Recognition of a YceI-like protein by a helical minibinder

The target is a lipid/polyisoprenoid-binding YceI-like domain-containing protein from Roseivirga sp. 4D4, and the sequence used here may be a single domain of it.

Target sequence: MFLLNIQALAQKSYKSKAGLLIAKAENDYVITSHSFKRVTVSLDYDKAEVEIRFMPEASVEDSTFFRDEPIELKASLSIPSIKTQPHPDQRFFTRGKLHYKNKTYTLHGTGELKHHPGGETYTCTLMLQLKLSKSESLLLPGIGQVIEFLLHQTVLDRDF

Starting binder, 85 residues: MSEVTKSLKREIKRKMRELVKAVKNGESSDEFEKKLFEVMDIASDLPPDPDGLKYFEKVFDKAAKLFDAYFDGDDFDFDDFDFDD

Predicted complex (target, then binder):
Amino acid sequence: MFLLNIQALAQKSYKSKAGLLIAKAENDYVITSHSFKRVTVSLDYDKAEVEIRFMPEASVEDSTFFRDEPIELKASLSIPSIKTQPHPDQRFFTRGKLHYKNKTYTLHGTGELKHHPGGETYTCTLMLQLKLSKSESLLLPGIGQVIEFLLHQTVLDRDF
Amino acid sequence: MSEVTKSLKREIKRKMRELVKAVKNGESSDEFEKKLFEVMDIASDLPPDPDGLKYFEKVFDKAAKLFDAYFDGDDFDFDDFDFDD
């Protein structure tokens, strides 16, 4: 009996339910920062792709809680692959798309993958800055007009 | 400097000029980002010796200025584009 090799796909990615995602919003010329809860981050090491899934911050309308759609942000990095072994800093550009309520928003930015010195740990920090173009308007409930997202994600070296 | 490194620097310089034109001509974001990712892909092939790492940082910093000019509308000084050997 032949089984599909689903395990090979899981070994080539990293998934976390504790990603640190921050939105910066500008409302009436005031910039505020908002963190999200229950942020899922998925990394495809070989394709240098990142997927971030989260819910809009605290809905002020409890009746809409079960009808809120998740936000899905997908980003490609301008590096051949995400390397988590001891490595020099990888600085890169990002391009992304955010899907929310049947709309797609284009994001662009930069990022860095840094190896943490400190003995034999294999942890790296993935840092992304993803900005909305000035022509796009993303309004999130309870947050306002989002201008950028910042991701800080610790990445463990578990693909090799 | 190796012939491979000289060849890569030459190709990178040529691709950077195409990227400058994309900003100047207002090409679509898809075309600009495609050219940007291509430059960085070529730059990733630079040898990781001190010369190659220094040149990569130069490429990234120049590309970042073009990136900011394209998306944020910042003015770009084309006189700073040309890379010396």

The site spans target strand residues Ser76, Leu77, Gln90 to Arg95, Leu107, His108 and Thr110, and loop residues Ser78 to Pro80, Pro88 and Lys134. The binder meets it with its second and third helices. All structures and binding outcomes here come from computed models of the complex, and none is measured. Each variant mutates the incumbent, the best binder so far, and is compared with it.

The first variant is p.Ser44Trp/p.Phe67Ser. Binder Ser44 rests against target Pro80, and binder Phe67 against target Phe93, His108 and Gly109. Predicted affinity is higher, and the variant becomes the incumbent. Trp44 covers target Ile79, Pro80 and Gln90, while Ser67 only grazes Phe93. Binder Phe60 also reaches target Thr110, although binder Asp30 and Glu33 lose their salt bridges to target Arg95. Wider coverage of the loop may outweigh the losses, but neither mutation is tested alone.

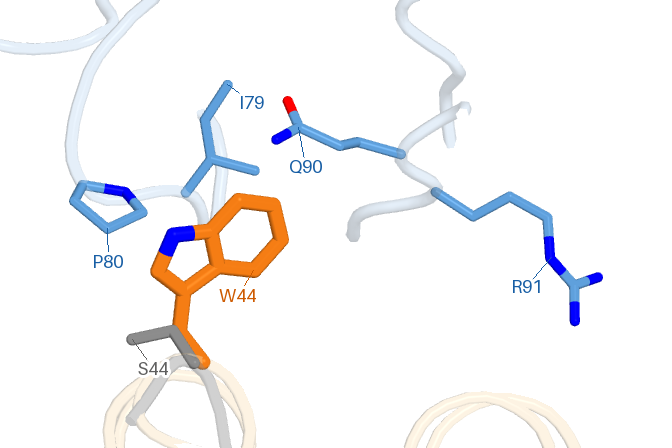
Binder p.Ser44Trp beside target Ile79, Pro80, Gln90 and Arg91, with the old side chain gray, the new one orange and target residues blue. These views use one predicted model apiece and draw its polar contacts as dashes; some don't hold up in repeat predictions, and the text doesn't count them.

In p.Lys34Asn/p.Phe60Gln, the binder's original lysine brushes target Arg95, and its phenylalanine lies on Arg91, Phe92, Phe93 and Thr110. The variant is expected to be a much weaker binder. It adopts a different pose, in which Asn34 has no stable contact and Gln60 touches target Phe93 and hydrogen-bonds to the side chain and backbone of Ser78. These bonds probably cannot replace a broad ring lying along the strand.

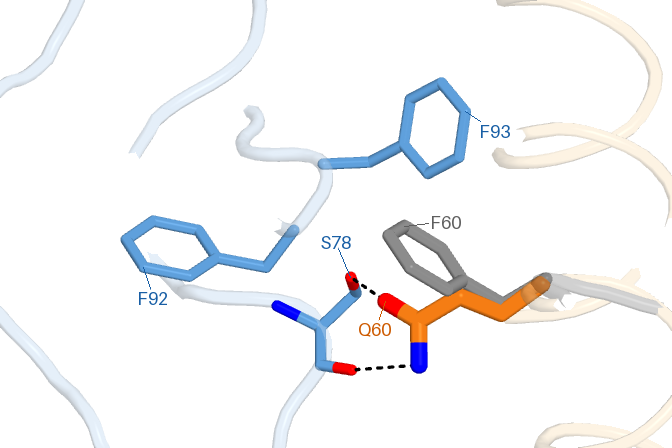
Binder p.Phe60Gln with target Ser78, Phe92 and Phe93, the two binders superposed.

The variant p.Trp44Asn/p.Phe60Tyr alters the binder's tryptophan on target Ile79, Pro80 and Gln90, and the same phenylalanine on the strand. The pair is predicted to be beneficial and is carried forward. Asn44 keeps the Pro80 contact and hydrogen-bonds to the backbone of target Ser78. Tyr60 holds target Arg91 to Phe93 but not Thr110, and binder Leu53 loses a contact with target Pro88. A short amide plausibly suits the loop's available backbone, while tyrosine preserves aromatic packing.

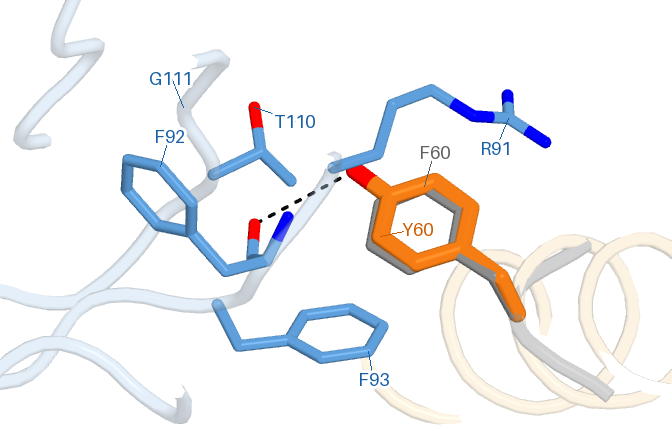
Binder p.Phe60Tyr with target Arg91, Phe92, Phe93, Thr110 and Gly111.

Next is p.Glu33Gln/p.Phe37Asn. Binder Glu33 leans on target Arg95, and binder Phe37 spans Ser76 to Ser78 and Phe93 to Arg95. By the model, this variant is far less likely to bind. The pose shifts, leaving Asn37 on target Ser78 alone and Gln33 with only glancing contacts. Binder Ser29 and Asp30 form polar links to target Arg95, but binder Met40 lets go of Ser78, and Asn44 trades Ser78 and Pro80 for Gln90. Removing a ring that bridges two target segments is the likely cause.

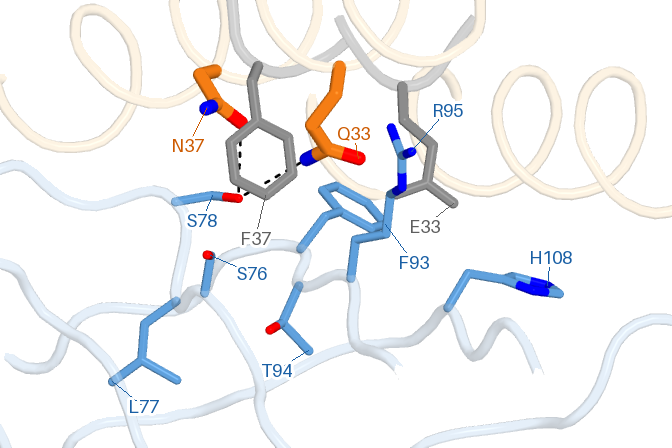
Binder p.Glu33Gln/p.Phe37Asn with target Ser76 to Ser78, Phe93 to Arg95 and His108.

The mutations p.Phe56Arg/p.Glu57Asn replace two binder residues that only skim target Arg91. Predicted affinity is essentially unchanged, so the incumbent stays. Arg56 hydrogen-bonds to the backbone of target Arg91, Asn57 remains marginal, and binder Leu53 regains target Pro88. The new bond may be offset by the cost of bringing two positive side chains close together.

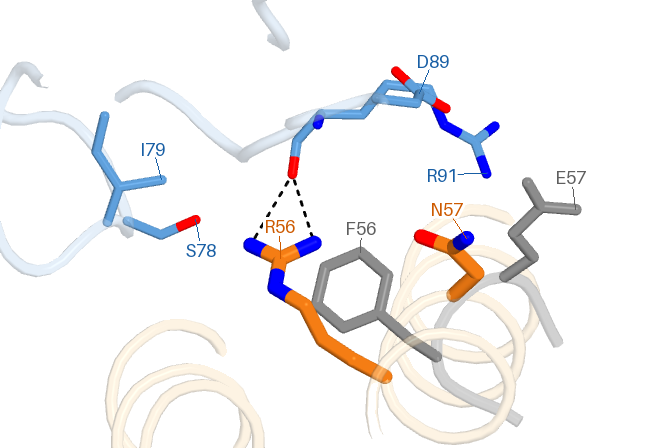
Binder p.Phe56Arg/p.Glu57Asn with target Ser78, Ile79, Asp89 and Arg91.

In p.Glu57Lys/p.Phe71Met, the same binder glutamate changes along with the phenylalanine that sits against target His108. The result is a much poorer predicted binder. Neither new residue keeps a steady contact, and the pose moves. Binder Asn44 leaves target Pro80, binder Asp61 loses its salt bridge to target Arg91, and binder Asp72 loses its backbone hydrogen bond to target Lys134. Repulsion between Lys57 and target Arg91 could be responsible, as could loss of the His108 contact.

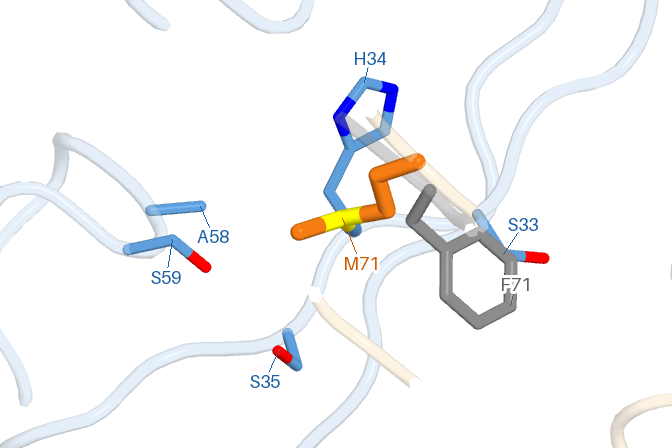
Binder p.Phe71Met with target Ser33, His34, Ser35, Ala58 and Ser59, the two binders superposed.

With p.Phe56Tyr/p.Ala63Ser, the binder gains two hydroxyls, one on the ring that skims target Arg91 and one on the alanine against Phe93. This variant is more likely to bind, by the model, and takes over as incumbent. Tyr56 lies against target Gln90 and hydrogen-bonds to both that residue and the Arg91 backbone, while Ser63 stays on Phe93. Binder Asn44 also bonds to Gln90 and binder Leu53 returns to target Pro88, though a salt bridge from binder Asp72 to target Lys131 disappears. The polar network around Gln90 is a plausible source of the gain, but Ser63 may contribute.

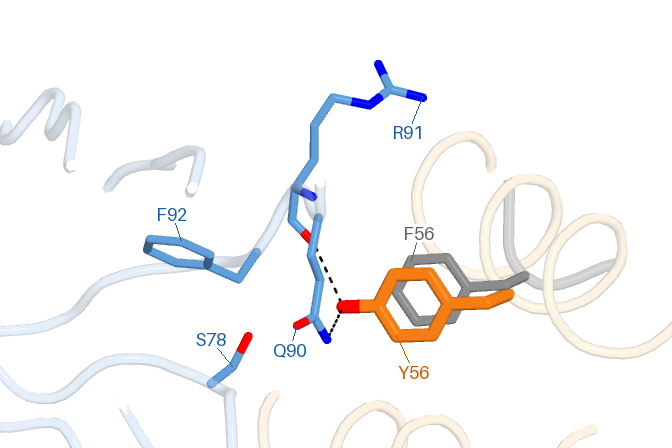
Binder p.Phe56Tyr with target Ser78, Gln90, Arg91 and Phe92.

The variant p.Tyr60Met/p.Phe71Ala exchanges the binder's rings on target Arg91 to Phe93 and on His108. Predicted affinity is far lower. No reliable pose emerges, so new contacts cannot be assigned. A flexible methionine and a small alanine presumably cover too little of the surface the rings occupied.

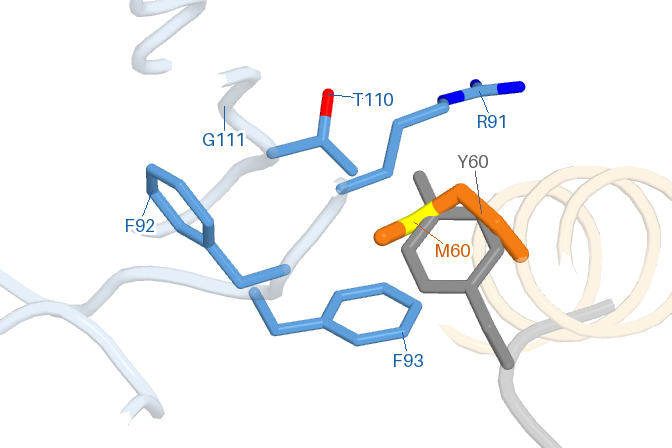
Binder p.Tyr60Met with target Arg91, Phe92, Phe93, Thr110 and Gly111.

In p.Asn44Met/p.Ser67Trp, the binder's asparagine starts out touching target Pro80 and bonding to Ser78 and Gln90, whereas its serine has no lasting contact. The combination is predicted to be strongly deleterious, and the model cannot place the binder with confidence. Methionine cannot make the amide's hydrogen bonds, and Trp67 may crowd the interface. Earlier designs accommodate Trp44 and Phe67, so a simple ban on bulk explains neither position.

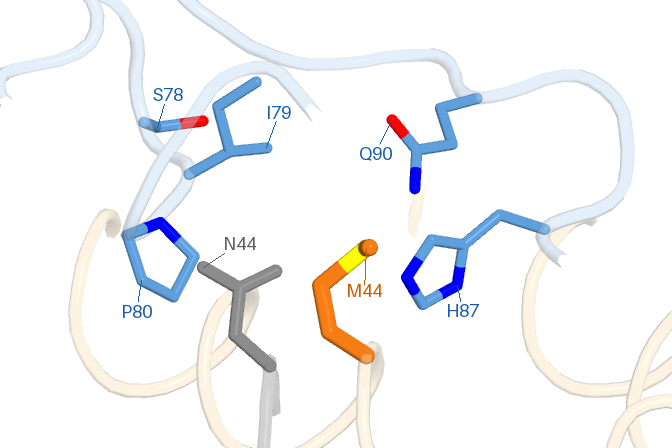
Binder p.Asn44Met with target Ser78, Ile79, Pro80, His87 and Gln90.

The pair p.Glu33Thr/p.Leu53Arg changes the binder residues resting on target Arg95 and Pro88, respectively. It is predicted to be neutral and is not retained. Each new side chain keeps its predecessor's partner, suggesting that these contacts at the rim depend little on charge.

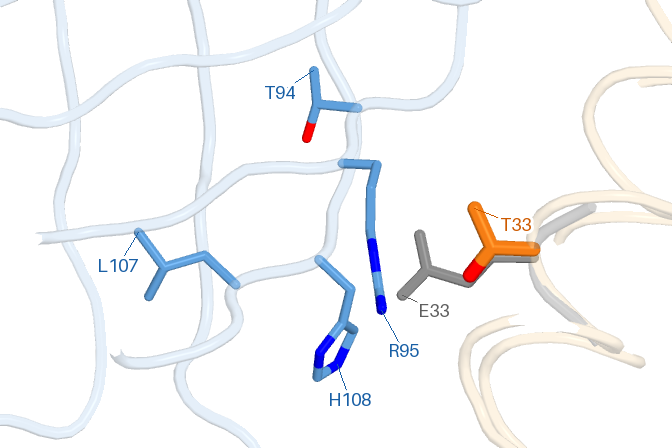
Binder p.Glu33Thr with target Thr94, Arg95, Leu107 and His108.

For p.Phe37Leu/p.Ser63Phe, the original binder residues are the ring across target Ser76 to Ser78 and Phe93 to Arg95, and the serine against Phe93. A much weaker binder is expected, and its placement is uncertain. Leucine is hydrophobic but may lack the ring's reach, while Phe63 may not fit where alanine and serine do.

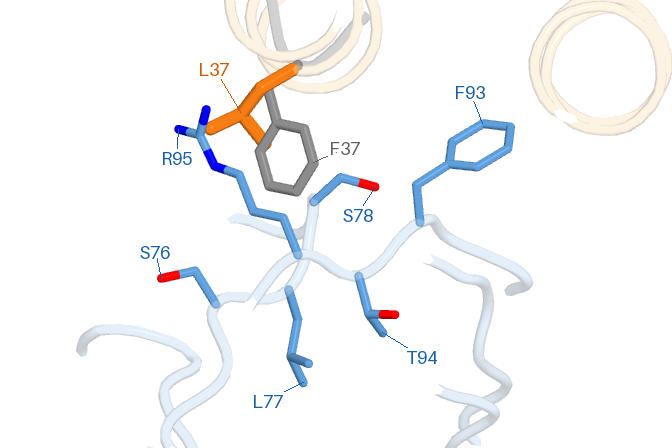
Binder p.Phe37Leu with target Ser76 to Ser78 and Phe93 to Arg95.

In p.Asp45Gln/p.Tyr56Arg, the binder's aspartate has no regular partner, and its tyrosine bonds to target Gln90 and the Arg91 backbone. The variant is about as likely to bind, by the model, and the incumbent stands. Gln45 is similarly unengaged. Arg56 keeps the backbone bond but not the Gln90 contacts, and binder Asn44 loses its bond to Gln90 too. That network therefore seems dispensable, which tempers the earlier explanation for Tyr56.

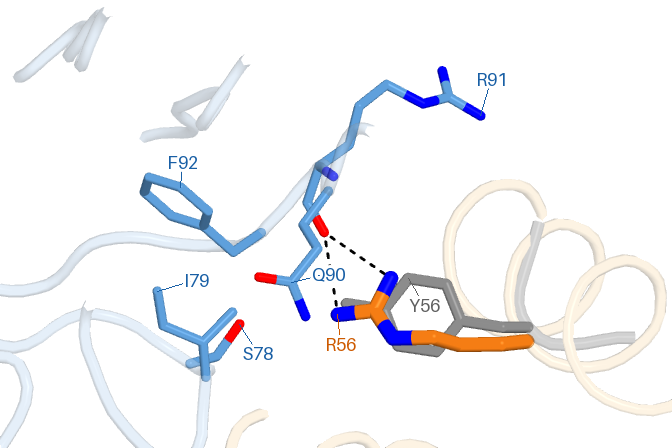
Binder p.Tyr56Arg with target Ser78, Ile79, Gln90, Arg91 and Phe92.

The variant p.Lys34Gln/p.Phe71Gln puts glutamine in place of the binder's lysine near target Arg95 and its ring on His108. Predicted affinity hardly moves, and neither mutation is kept. Gln34 still brushes Arg95, and Gln71 stays against His108. Position 71 thus appears not to need a ring, perhaps because a flat amide with enough reach can also lie against histidine.

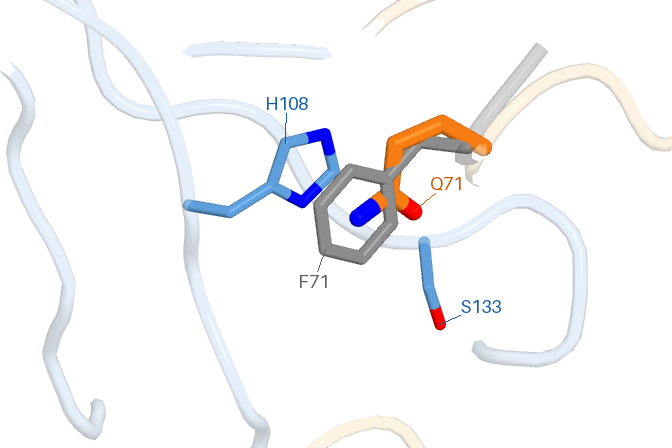
Binder p.Phe71Gln with target His108 and Ser133.

The mutations p.Asn44Gln/p.Phe71Ile affect the binder's amide at target Ser78, Pro80 and Gln90, and again its ring on His108. This is a far poorer predicted binder, without a dependable pose. An extra methylene could misalign the amide, or branched isoleucine could fit badly against the histidine; the two cannot be separated.

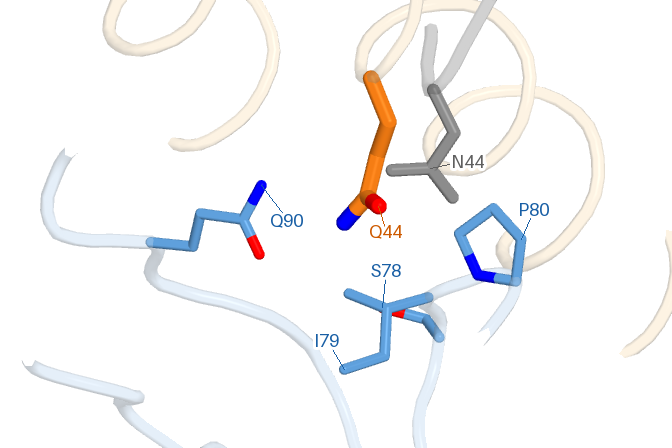
Binder p.Asn44Gln with target Ser78, Ile79, Pro80 and Gln90.

In p.Lys34Glu/p.Leu36Tyr, the binder's lysine has a faint contact with target Arg95, and its leucine presses on Phe93. The model finds the variant much less likely to bind and settles on no convincing pose. Glutamate should in principle suit a nearby arginine, so crowding at Phe93 by the larger tyrosine is the likelier, though unproven, explanation.

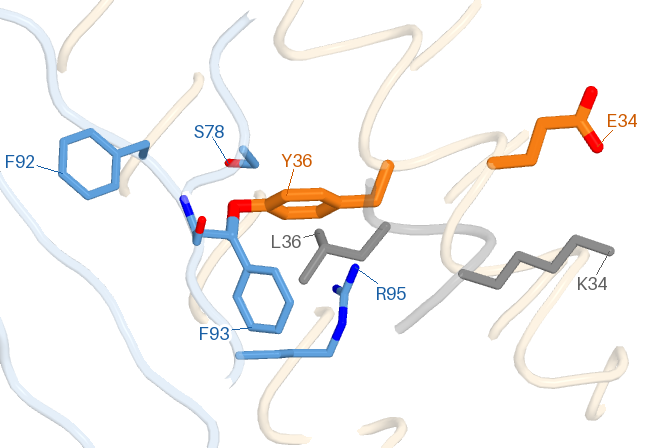
Binder p.Lys34Glu/p.Leu36Tyr with target Ser78, Phe92, Phe93 and Arg95.

The variant p.Leu36Trp/p.Phe37Trp changes adjacent binder residues that both touch target Phe93, the second also spanning Ser76 to Ser78, Thr94 and Arg95. Predicted affinity falls sharply, and the binding geometry is unresolved. Two indole rings may overfill the space, so aromatic character alone seems insufficient.

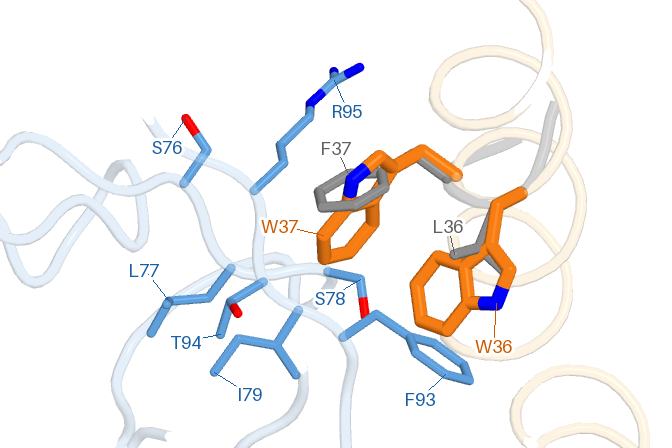
Binder p.Leu36Trp/p.Phe37Trp with target Ser76 to Ile79 and Phe93 to Arg95.

With p.Phe37Asn/p.Phe71Asn, amides replace the binder's ring between the target's Ser76 and Phe93 segments and its ring on His108. The effect is predicted to be severely deleterious, and no trustworthy complex results. As with the previous Asn37 variant, lost packing is the probable reason; Asn71 may also be too short to do what Gln71 does.

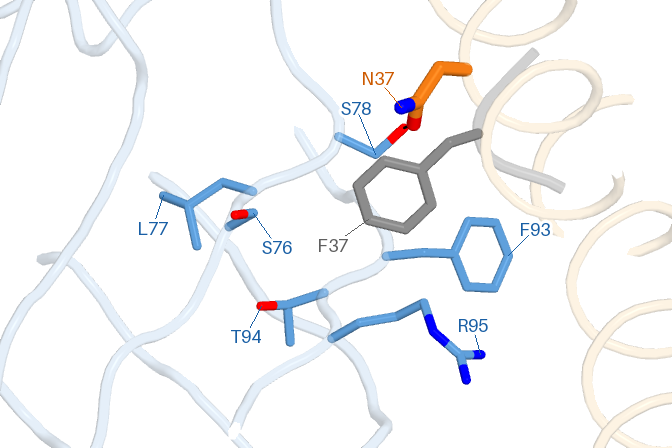
Binder p.Phe37Asn with target Ser76 to Ser78 and Phe93 to Arg95.

In p.Leu53Phe/p.Tyr56Thr, the binder's leucine sits on target Pro88, and its tyrosine bonds to Gln90 and the Arg91 backbone. The variant is expected to be a far weaker binder. Phe53 keeps Pro88, but Thr56 has no persistent contact. Binder Asn44 swaps target Pro80 and Gln90 for Ile79 and the Arg91 backbone, binder Asp41 bonds to the backbone of target Ile79, and binder Met40 leaves target Ser78. Threonine is probably too short for a position where phenylalanine, tyrosine and arginine all reach the target, although Phe53 may share the responsibility.

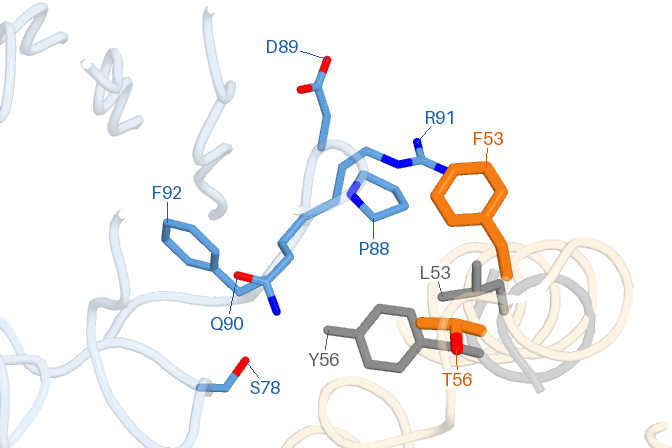
Binder p.Leu53Phe/p.Tyr56Thr with target Ser78 and Pro88 to Phe92.

The best design overall is p.Ser44Asn/p.Phe56Tyr/p.Phe60Tyr/p.Ala63Ser/p.Phe67Ser, relative to the start. Its interface is modelled with confidence, and its predicted affinity is far higher than that of the starting binder.

Final binder: MSEVTKSLKREIKRKMRELVKAVKNGESSDEFEKKLFEVMDIANDLPPDPDGLKYYEKVYDKSAKLSDAYFDGDDFDFDDFDFDD

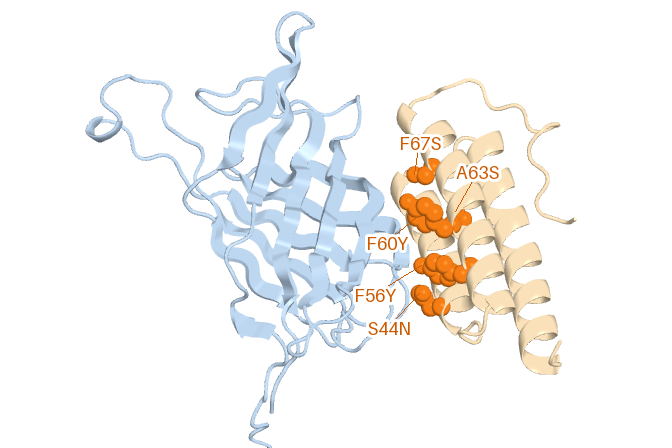
The whole final complex, with the target pale blue, the binder pale orange and side chains that differ from the start shown as orange spheres.

The predictions favor a closely fitted surface around target Phe93, with the caveat that every mutation was assessed in a pair. Binder Phe37 bridges the two target segments, and an aromatic residue at 60, tyrosine in the best design, lies along target Arg91 to Phe93. Binder Leu36, Met40, Ala64 and a small residue at 63 complete the packing. Beside this core, the models favor binder Asn44 for the target's Ser78 backbone, and a long hydrogen-bond donor at 56, tyrosine or arginine, for the Arg91 backbone. Binder Asp61 pairs with target Arg91, phenylalanine or glutamine at 71 covers target His108, and binder Asp72 bonds to target Lys134. Binder positions 33, 34, 45 and 53 accept some polar replacements. The predictions argue against exchanging Phe37, removing the ring at 60, enlarging 36 or 63, or shortening 56 to threonine.